# Tuning an antibody against a molybdopterin converting factor subunit

The starting design is an antibody Fv set against the small subunit of molybdopterin converting factor from Cunninghamellaceae.

Target: MGSVKVLYFARMADITKIASEQVELDPSLETVEDVLGVLLKKYDSDFAKLLDICMFAVDMEYVSRSHPLGPGQEMAIIPPVSGG

Starting design: VH: QVQLVQSGAEVKKPGSSVKVSCKASGGSISDFIVSWVRQAPGQGLEWMGWIIPIFGVTNYAQKFQGRVIITADESSNTAYMELNSLKSEDTAVYYCAKGGNRRSAETGERGTGALDIWGQGTMVTVSS VL: DIVLTQTPLSLPVSLGDQASISCRSSQSLLDSNGNYYLHWYLQKPGQSPKLLIYKASNRFSGVPDRFSGSGSGTDFTLKISRVEAEDLGVYFCSQTYTMMGYTFGAGTKLELK

A model of the two together, with the target as the first chain:
């Protein structure tokens, strides 16, 4: 079924301690939201809290959580850089 | 509609730096993914990097990592590209271009996935 | 890295001719929704590039219907049904399949015989 590559930036990369990872797909994983669900099981509450205010980009477009994802694609998780 | 207007041509010596501006009108710079692309004389197009201005997140092409700095100033609605340690092979026209619009993610409307609006270009000549 | 190979590099035409330009990708540009993230730009002499076709086959706003794009997998084609003088210039294909940025083909110069 293949995998998608998730790219982490700024504070999100600090939390995950990695710049990117592959998420293996199965038939139940069709959207950004579905892939985020996999990541929420892997990481702690700090990840979950920051994720709530992130934007997402796929194929150089801003996308919603309902956006479809398929094998070989990349998704950037983009947090706010500074709290201000 | 949206327009991108760049700063004027520059002549630089090797080893120096250049900073090119790209001012948006007809839309907010913080709504776009902004890319910088260059074209050496008689050559093709070469992507340098993008910035997501609302969050200040950047990503640079490997070739330019360490030499390029892309920034945005929301108050002036302007993006900037700075290229350091200039060499003669950096002589090129430098373009800014806009990609995705973050408001389309809010409405569910799909974008083109491409660079749909380009600045007029800025010629940078590096010679001794 | 995704490599885009354009052919031909130069395409001499007469006005009114049909023109066809090819772009081949080193890997598939197909997403899970059936979209191909391959785009076409025209750069007229002395101008910046302008978007013509996005996602393989969609004409951008204001682009005449004599321009059409097609293809699948790794092989893509831009066709001009009847070349006009305003169509002369360099055509670039480009991909945005990854978030690592744009890759461009080397360009095809459409010029008068």
């Amino acid at each position: 079924m293949g995998s998608v590559k998730v790219l982490y930036f700024a504070r999100m990369a600090d939390i995950t301690k990695i710049a990117s990872e592959q998420v293996e797909l199965d038939p139940s994983l069709e959207t950004v939201e579905d892939v985020l669900g996999v990541l929420l099981k892997k990481y702690d509450s700090d990840f979950a809290k920051l994720l709530d205010i992130c934007m997402f980009a796929v194929d150089m477009e801003y996308v919603s959580r309902s956006h479809p994802l398929g094998p070989g694609q990349e998704m950037a998780i983009i947090p706010p850089v500074s709290g201000g | 509609q949206v327009q991108l207007v760049q700063s004027g041509a520059e002549v630089k010596k090797p080893g120096s730096s250049v900073k090119v501006s790209c001012k948006a009108s007809g839309g907010s710079i913080s709504d776009f993914i902004v890319s910088w692309v260059r074209q050496a004389p008689g050559q093709g197009l070469e992507w340098m990097g993008w910035i997501i201005p609302i969050f200040g997140v950047t990503n640079y092409a490997q070739k330019f990592q360490g030499r390029v700095i892309i920034t945005a100033d929301e108050s002036s609605n302007t993006a900037y590209m700075e290229l350091n340690s200039l060499k003669s092979e950096d002589t090129a026209v430098y373009y800014c271009a806009k990609g995705g619009n973050r408001r389309s993610a809010e409405t569910g409307e799909r974008g083109t996935g491409a660079l749909d609006i380009w600045g007029q270009g800025t010629m940078v000549t590096v010679s001794s | 890295d995704i490599v885009l190979t354009q052919t031909p590099l130069s395409l001499p035409v007469s006005l009114g001719d049909q023109a066809s330009i090819s772009c081949r990708s080193s890997q598939s540009l197909l997403d899970s929704n059936g979209n191909y993230y391959l785009h076409w730009y025209l750069q007229k002499p002395g101008q910046s590039p302008k978007l013509l076709i996005y996602k393989a086959s969609n004409r951008f706003s204001g682009v005449p219907d004599r321009f059409s794009g097609s293809g699948s997998g790794t092989d893509f084609t831009l066709k001009i049904s009847r070349v006009e003088a305003e169509d002369l210039g360099v055509y670039f294909c480009s991909q945005t399949y990854t978030m690592m940025g744009y890759t461009f083909g080397a360009g095809t110069k459409l010029e008068l015989k």

Numbering is sequential along each chain and follows no antibody scheme. All structures and reported effects come from computed predictions of the interface, not from measurement.

Heavy-chain CDR-H2 lies over a hydrophobic patch formed by target F9, M55 and I78. CDR-H1, CDR-H3 and light-chain CDR-L3 surround the target loop from D59 to V63, while CDR-L1 sits by target D59 and Q73. Each design is made from the best one so far, called the template.

## 1. Heavy-chain G100I

G100 in CDR-H3 only grazes target M60 and Y62. For binding, swapping it for isoleucine is predicted to be very harmful, so the template stays. The variant cannot be placed reliably. The loop may need glycine's small size or flexibility here.

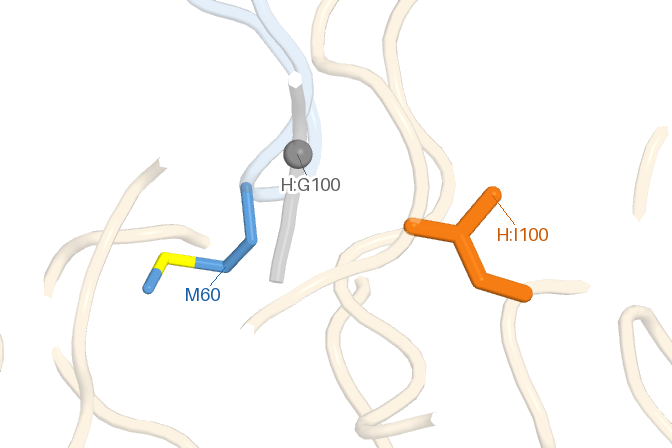
Heavy-chain G100I overlaid on the template's pose near target M60, with the old residue gray, the new one orange and the target blue. Throughout, dashed lines are the polar contacts of just the one model drawn; the text follows the consensus of the predictions, so the two can differ.

## 2. Light-chain T96Y and G101D

In CDR-L3, T96 rests against target M60 and G101 brushes it. The predicted effect of the pair on binding is detrimental, and neither is kept. The pose becomes uncertain. A large ring could crowd M60, or aspartate could sit poorly beside this acidic target loop.

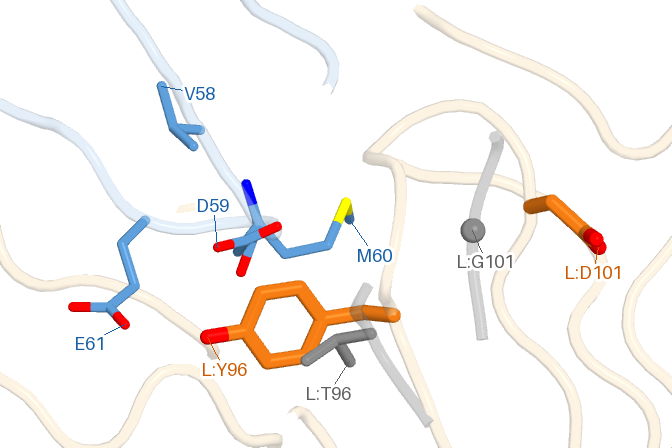
Light-chain T96Y and G101D overlaid on the template's pose beside target V58 to E61.

## 3. Heavy-chain V57M and R102P

V57 contacts target F9 and I78, and R102 lies against target M55 and Y62. Following these substitutions, the complex is predicted to be less stable, and both are dropped. Without a dependable pose the cause is open, though proline would both remove arginine's long contact surface and constrain CDR-H3.

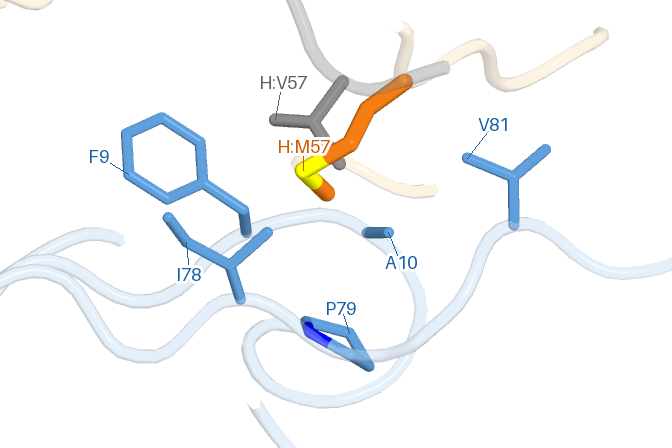
Heavy-chain V57M with target F9, A10, I78, P79 and V81.

## 4. Heavy-chain I33P and I52V, light-chain G101R

Heavy-chain I33 touches target M60 and Y62, heavy-chain I52 touches target Y62 and I78, and light-chain G101 skims target M60. Benchmarked against the template, this design ranks far lower for predicted binding and is discarded. No clear pose emerges. Shrinking both isoleucines may weaken the cradle around Y62, though the arginine could also contribute.

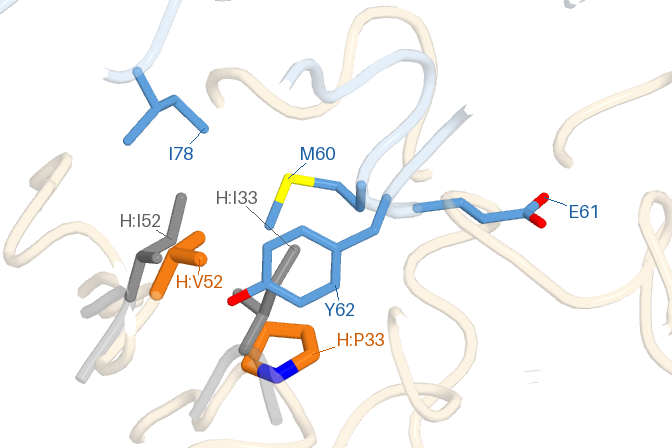
Heavy-chain I33P and I52V overlaid on the template's pose near target M60, E61, Y62 and I78.

## 5. Heavy-chain D31E and G113L

D31 makes glancing contact with target Y62, as G113 does with target D59 and E61. The pair is predicted to harm binding and is not kept. Placement is again unreliable. Leucine is the bigger change and may be hard to fit where glycine was, but the two effects are not separated.

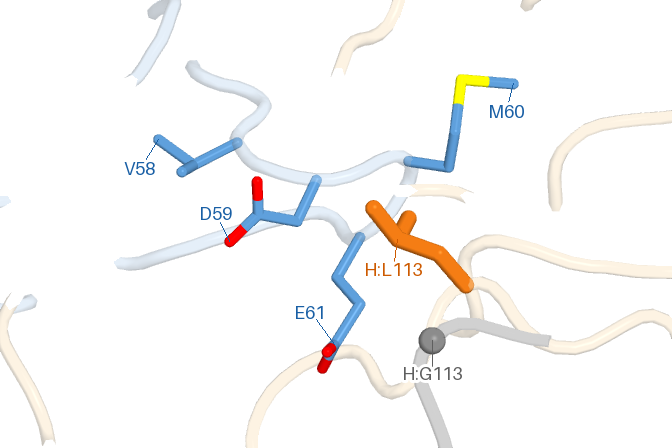
Heavy-chain G113L overlaid on the template's pose beside target V58 to E61.

## 6. Heavy-chain F32Y

F32 in CDR-H1 hydrogen-bonds to target Y62 through its backbone. The predicted effect of tyrosine here is favorable, and this design becomes the template.

The backbone bond persists, and the added hydroxyl has no evident target partner, so local contacts do not explain the gain. Elsewhere, heavy-chain N59 meets target F9, heavy-chain R102 leaves target M55, and light-chain S32 shifts its hydrogen bond from the target G70 backbone to that of P68.

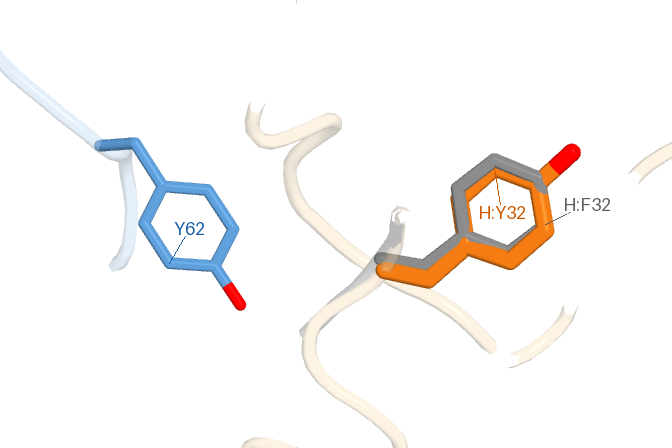
Heavy-chain F32Y beside target Y62.

## 7. Heavy-chain G111R and G113V

The G111 backbone hydrogen-bonds to target E61, while G113 grazes target D59 and E61. Following both substitutions, the modelled complex is far less stable, and the template stands. The pose is unresolved. Arginine might seem a natural partner for E61, but replacing two glycines may disturb the loop shape that reaches it.

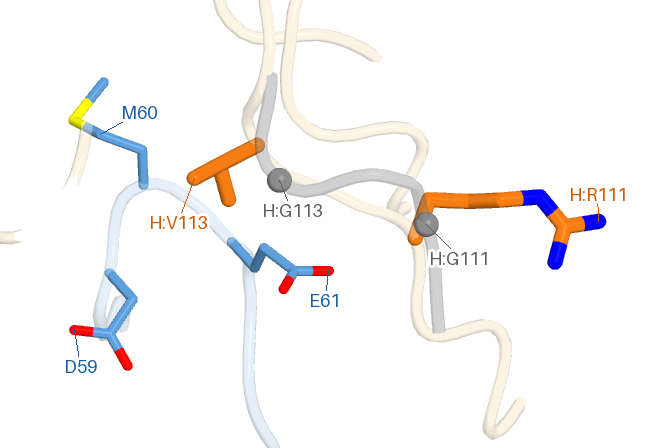
Heavy-chain G111R and G113V overlaid on the template's pose near target D59, M60 and E61.

## 8. Heavy-chain I54Q and R102G, light-chain N33D

Heavy-chain I54 covers target M55, and heavy-chain R102 leans on target Y62. Light-chain N33 hydrogen-bonds to target H67 and touches P68. Against the template, this design ranks far lower for predicted binding and is dropped. It has no trustworthy pose. Lost nonpolar contact and added negative charge are both plausible causes.

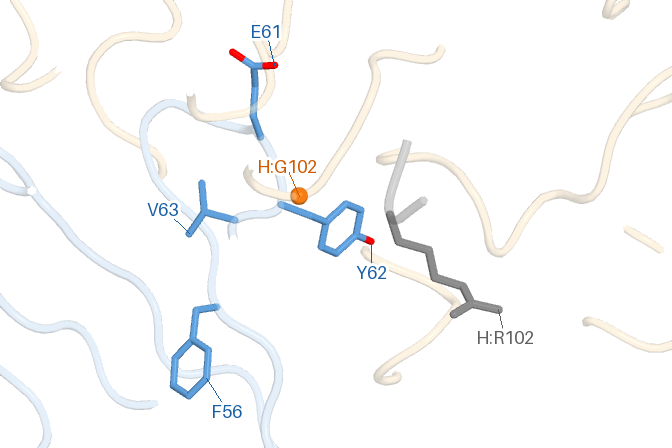
Heavy-chain R102G overlaid on the template's pose near target F56, E61, Y62 and V63.

## 9. Heavy-chain A105I, light-chain D31R and S32G

Heavy-chain A105 touches target Y62 and V63. Light-chain D31 sits close to the like-charged target D59, and light-chain S32 contacts target P68, L69 and Q73. For binding, the combination is predicted to be highly beneficial, and all three substitutions enter the template.

R31 forms salt bridges with target D59 and E74, G32 makes a backbone-to-backbone hydrogen bond with target G72, and I105 keeps alanine's partners. Turning repulsion into attraction is a likely contributor, although this design alone cannot divide the credit.

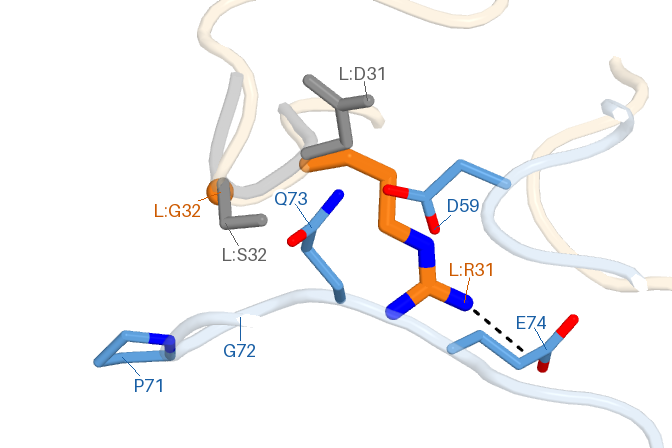
Light-chain D31R and S32G near target D59 and P71 to E74, with the old binder overlaid on the new pose.

## 10. Heavy-chain R102F, light-chain T96S

Heavy-chain R102 now contacts both target M55 and Y62 again, and light-chain T96 meets target M60. The predicted effect of the pair is strongly detrimental, so neither is kept.

F102 retains both partners, but S96 hardly reaches M60. Heavy-chain Y32 and I52 lose their contacts with target Y62, and heavy-chain I54 loses target M55. The rigid ring may displace its neighbors, while serine lacks a methyl group that may help cover M60.

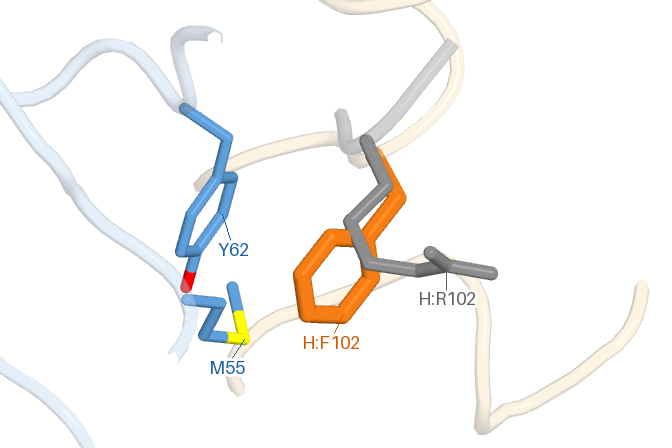
Heavy-chain R102F with target M55 and Y62.

## 11. Heavy-chain N59E

N59 in CDR-H2 rests against target F9. With glutamate here, the complex is predicted to be less stable, and asparagine stays. The F9 contact survives, so contacts alone give no explanation. A charged group may be costly beside this hydrophobic patch.

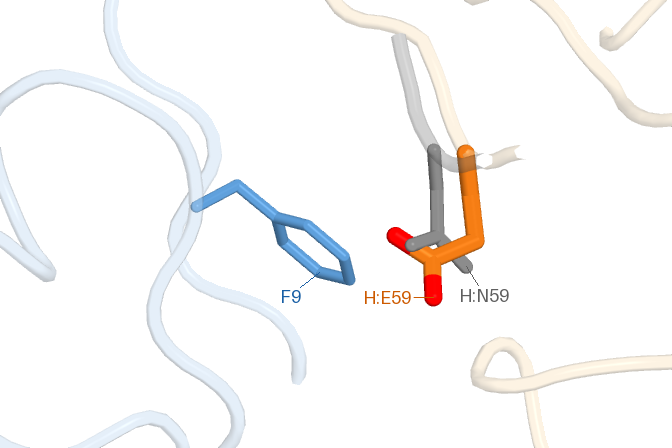
Heavy-chain N59E beside target F9.

## 12. Heavy-chain N101D, light-chain R31D and Y97F

Heavy-chain N101 brushes target Y62, light-chain R31 pairs with target D59 and E74, and light-chain Y97 brushes target E74. Compared with the template, this design ranks far lower for predicted binding and is discarded.

D101 and F97 remain marginal contacts. D31 loses both salt bridges and faces target D59 with like charge, and light-chain G32 loses its bond to target G72. The charge reversal is the leading suspect.

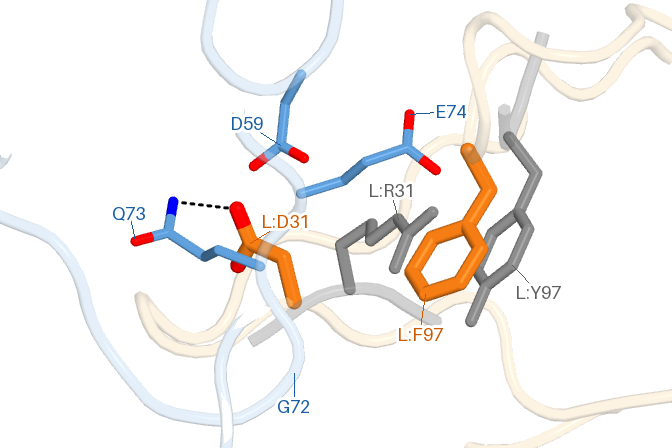
Light-chain R31D and Y97F with target D59, G72, Q73 and E74.

## 13. Heavy-chain F55Y, light-chain Y37L

Heavy-chain F55 nestles among target C54, M55, I78, P79 and P80, with a backbone bond to V81. Light-chain Y37 touches target D59 and M60 and hydrogen-bonds to the D59 backbone. The pair is predicted to benefit binding and joins the template.

Y55 keeps those contacts and adds a hydrogen bond to the target I53 backbone, while L37 retains only the contact with D59. Target E61 now bonds to the backbones of heavy-chain T112 and G113 instead of G111. The new hydroxyl and the resettled loop could each help.

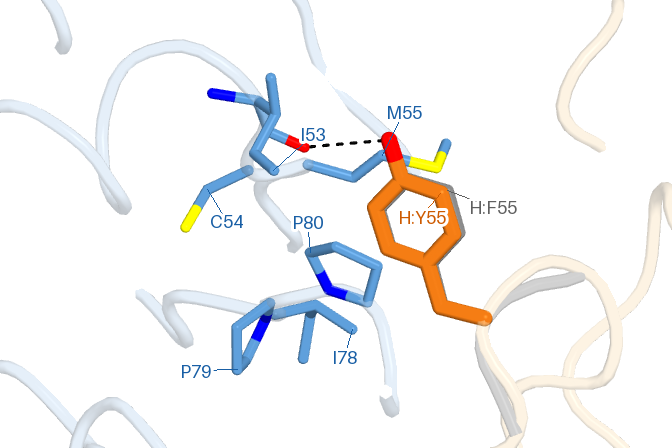
Heavy-chain F55Y among target I53, C54, M55, I78, P79 and P80.

## 14. Heavy-chain Y32V, I33A and G111I

Y32 bonds through its backbone to target Y62, I33 contacts target M60 and Y62, and G111 now only skims target E61. The predicted effect of the three is strongly detrimental, and none is kept. The binder cannot be positioned with confidence. Smaller CDR-H1 side chains may leave Y62 unsupported, and isoleucine may strain CDR-H3.

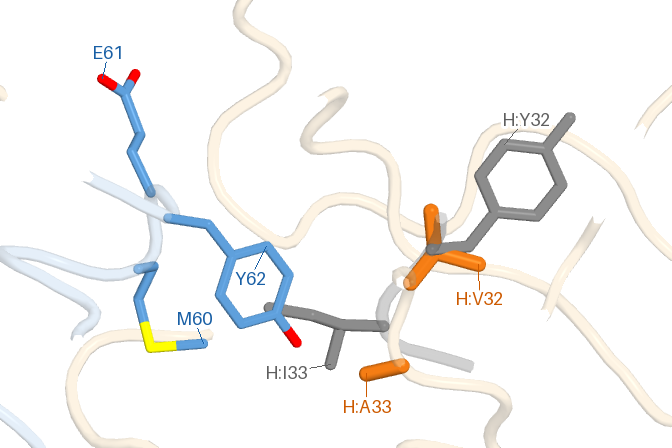
Heavy-chain Y32V and I33A near target M60, E61 and Y62.

## 15. Heavy-chain G113V

G113 hydrogen-bonds through its backbone to target E61. Following the substitution, the modelled complex is less stable, so glycine stays.

V113 touches E61 without that bond. Heavy-chain T112 trades its backbone bond to E61 for a side-chain one, and heavy-chain I105 loses target Y62 and V63. A branched side chain seems to reshape the loop, consistent with designs 5 and 7.

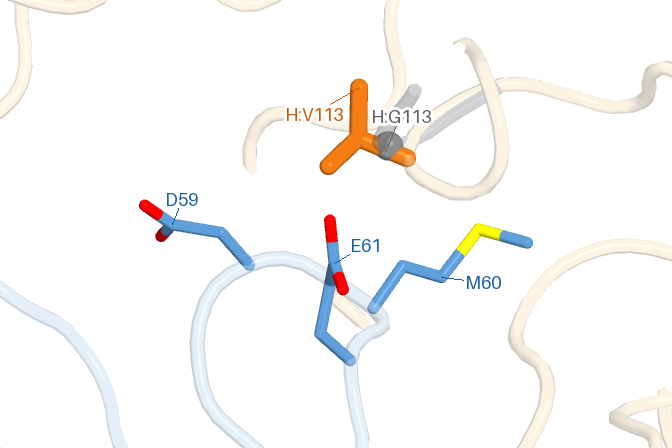
Heavy-chain G113V beside target D59, M60 and E61.

## 16. Heavy-chain S104R and I105L

S104 lightly touches target E61 and Y62, and I105 lies against target Y62 and V63. This design ranks about equally with the template for predicted binding and is not adopted.

R104 gains a salt bridge to target E61, and L105 adds contact with target S64, but heavy-chain G113 loses its bond to E61. The gains and the loss may cancel.

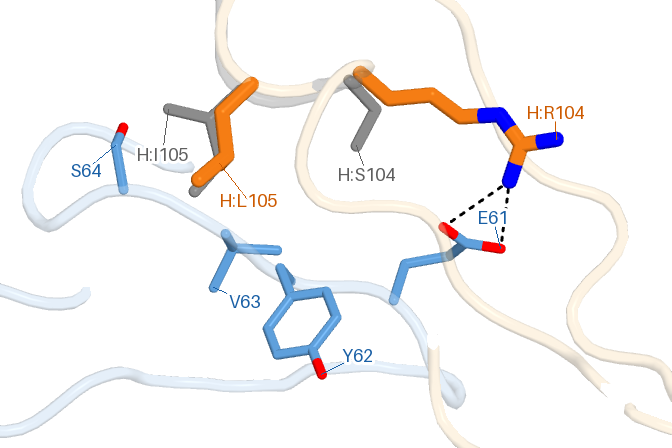
Heavy-chain S104R and I105L with target E61 to S64.

## 17. Light-chain R31D

In the current template, R31 forms a salt bridge with target E74, touches Q73 and hydrogen-bonds to the G72 backbone. For binding, aspartate here is predicted to be very harmful, and arginine stays.

D31 still touches Q73 but sits near the like-charged target D59. Light-chain G32 and N33 also lose their bonds to target G72 and D59, respectively. This single substitution isolates position 31 and supports charge complementarity as a factor in designs 9 and 12.

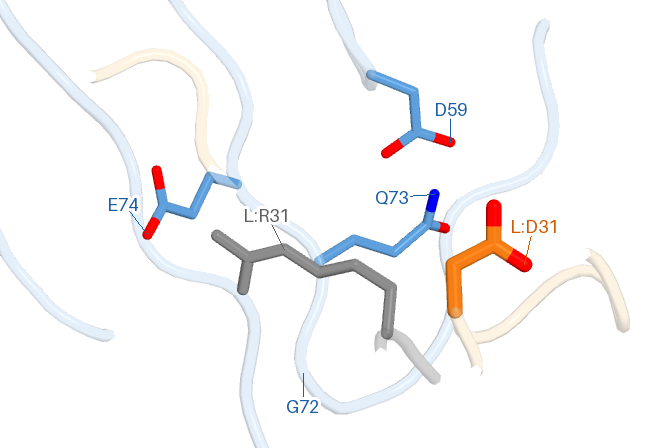
Light-chain R31D with target D59, G72, Q73 and E74.

## 18. Heavy-chain G100R

G100 now grazes target M60 and E61. The predicted effect of arginine here is detrimental, and it is not kept.

R100 forms no salt bridge and only skims M60. Heavy-chain N101 gains bonds to target M60 and Y62, but heavy-chain Y32 and I52 lose Y62, and heavy-chain I33 loses M60. As with isoleucine in design 1, a large side chain seems to upset the local fit.

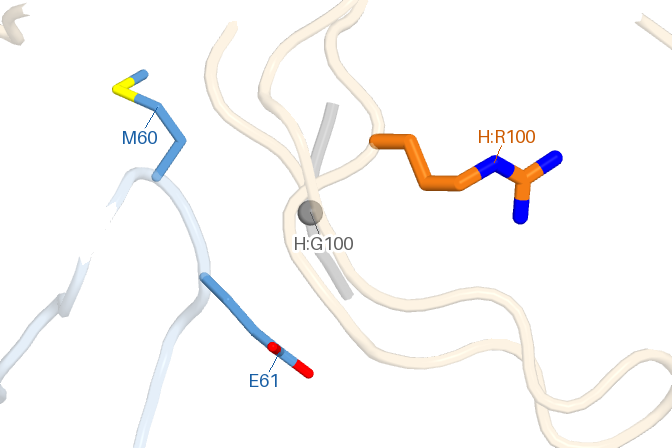
Heavy-chain G100R near target M60 and E61.

## What this target wants from a binder

The best design overall is design 13, predicted to bind far better than the start and modelled with a confident interface. It carries heavy-chain F32Y, F55Y and A105I, and light-chain D31R, S32G and Y37L.

Final design: VH: QVQLVQSGAEVKKPGSSVKVSCKASGGSISDYIVSWVRQAPGQGLEWMGWIIPIYGVTNYAQKFQGRVIITADESSNTAYMELNSLKSEDTAVYYCAKGGNRRSIETGERGTGALDIWGQGTMVTVSS VL: DIVLTQTPLSLPVSLGDQASISCRSSQSLLRGNGNYLLHWYLQKPGQSPKLLIYKASNRFSGVPDRFSGSGSGTDFTLKISRVEAEDLGVYFCSQTYTMMGYTFGAGTKLELK

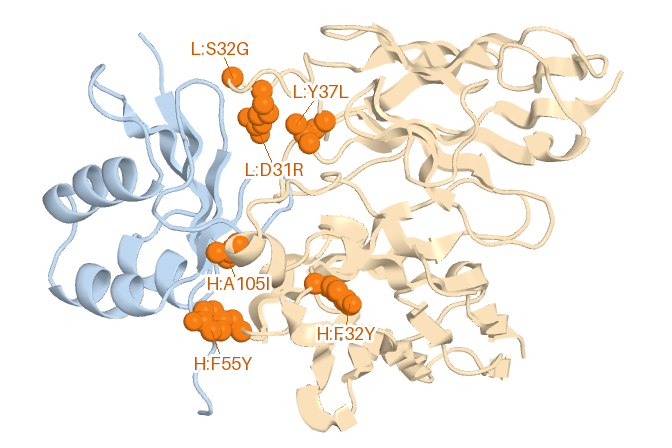
The final complex, with the target pale blue, the binder pale orange and the changed side chains as orange spheres.

The predictions most clearly favor arginine at light-chain 31, facing the acidic patch of target D59 and E74. Over target F9, M55 and I78, they favor a largely hydrophobic CDR-H2, with heavy-chain Y55 also reaching the target I53 backbone. Around target M60 and Y62, they favor tyrosine at heavy-chain 32 and side chains that preserve close packing: heavy-chain I33, I52, R102 and I105, and light-chain T96. Support for those last five comes only from combined substitutions.

They also favor glycine at heavy-chain 100 and 113, and possibly 111, in the loop whose backbone holds target E61. Avoid bulk at those positions, aspartate at light-chain 31 and glutamate at heavy-chain 59. A new salt bridge alone does not guarantee a predicted gain, especially if it displaces an existing backbone bond.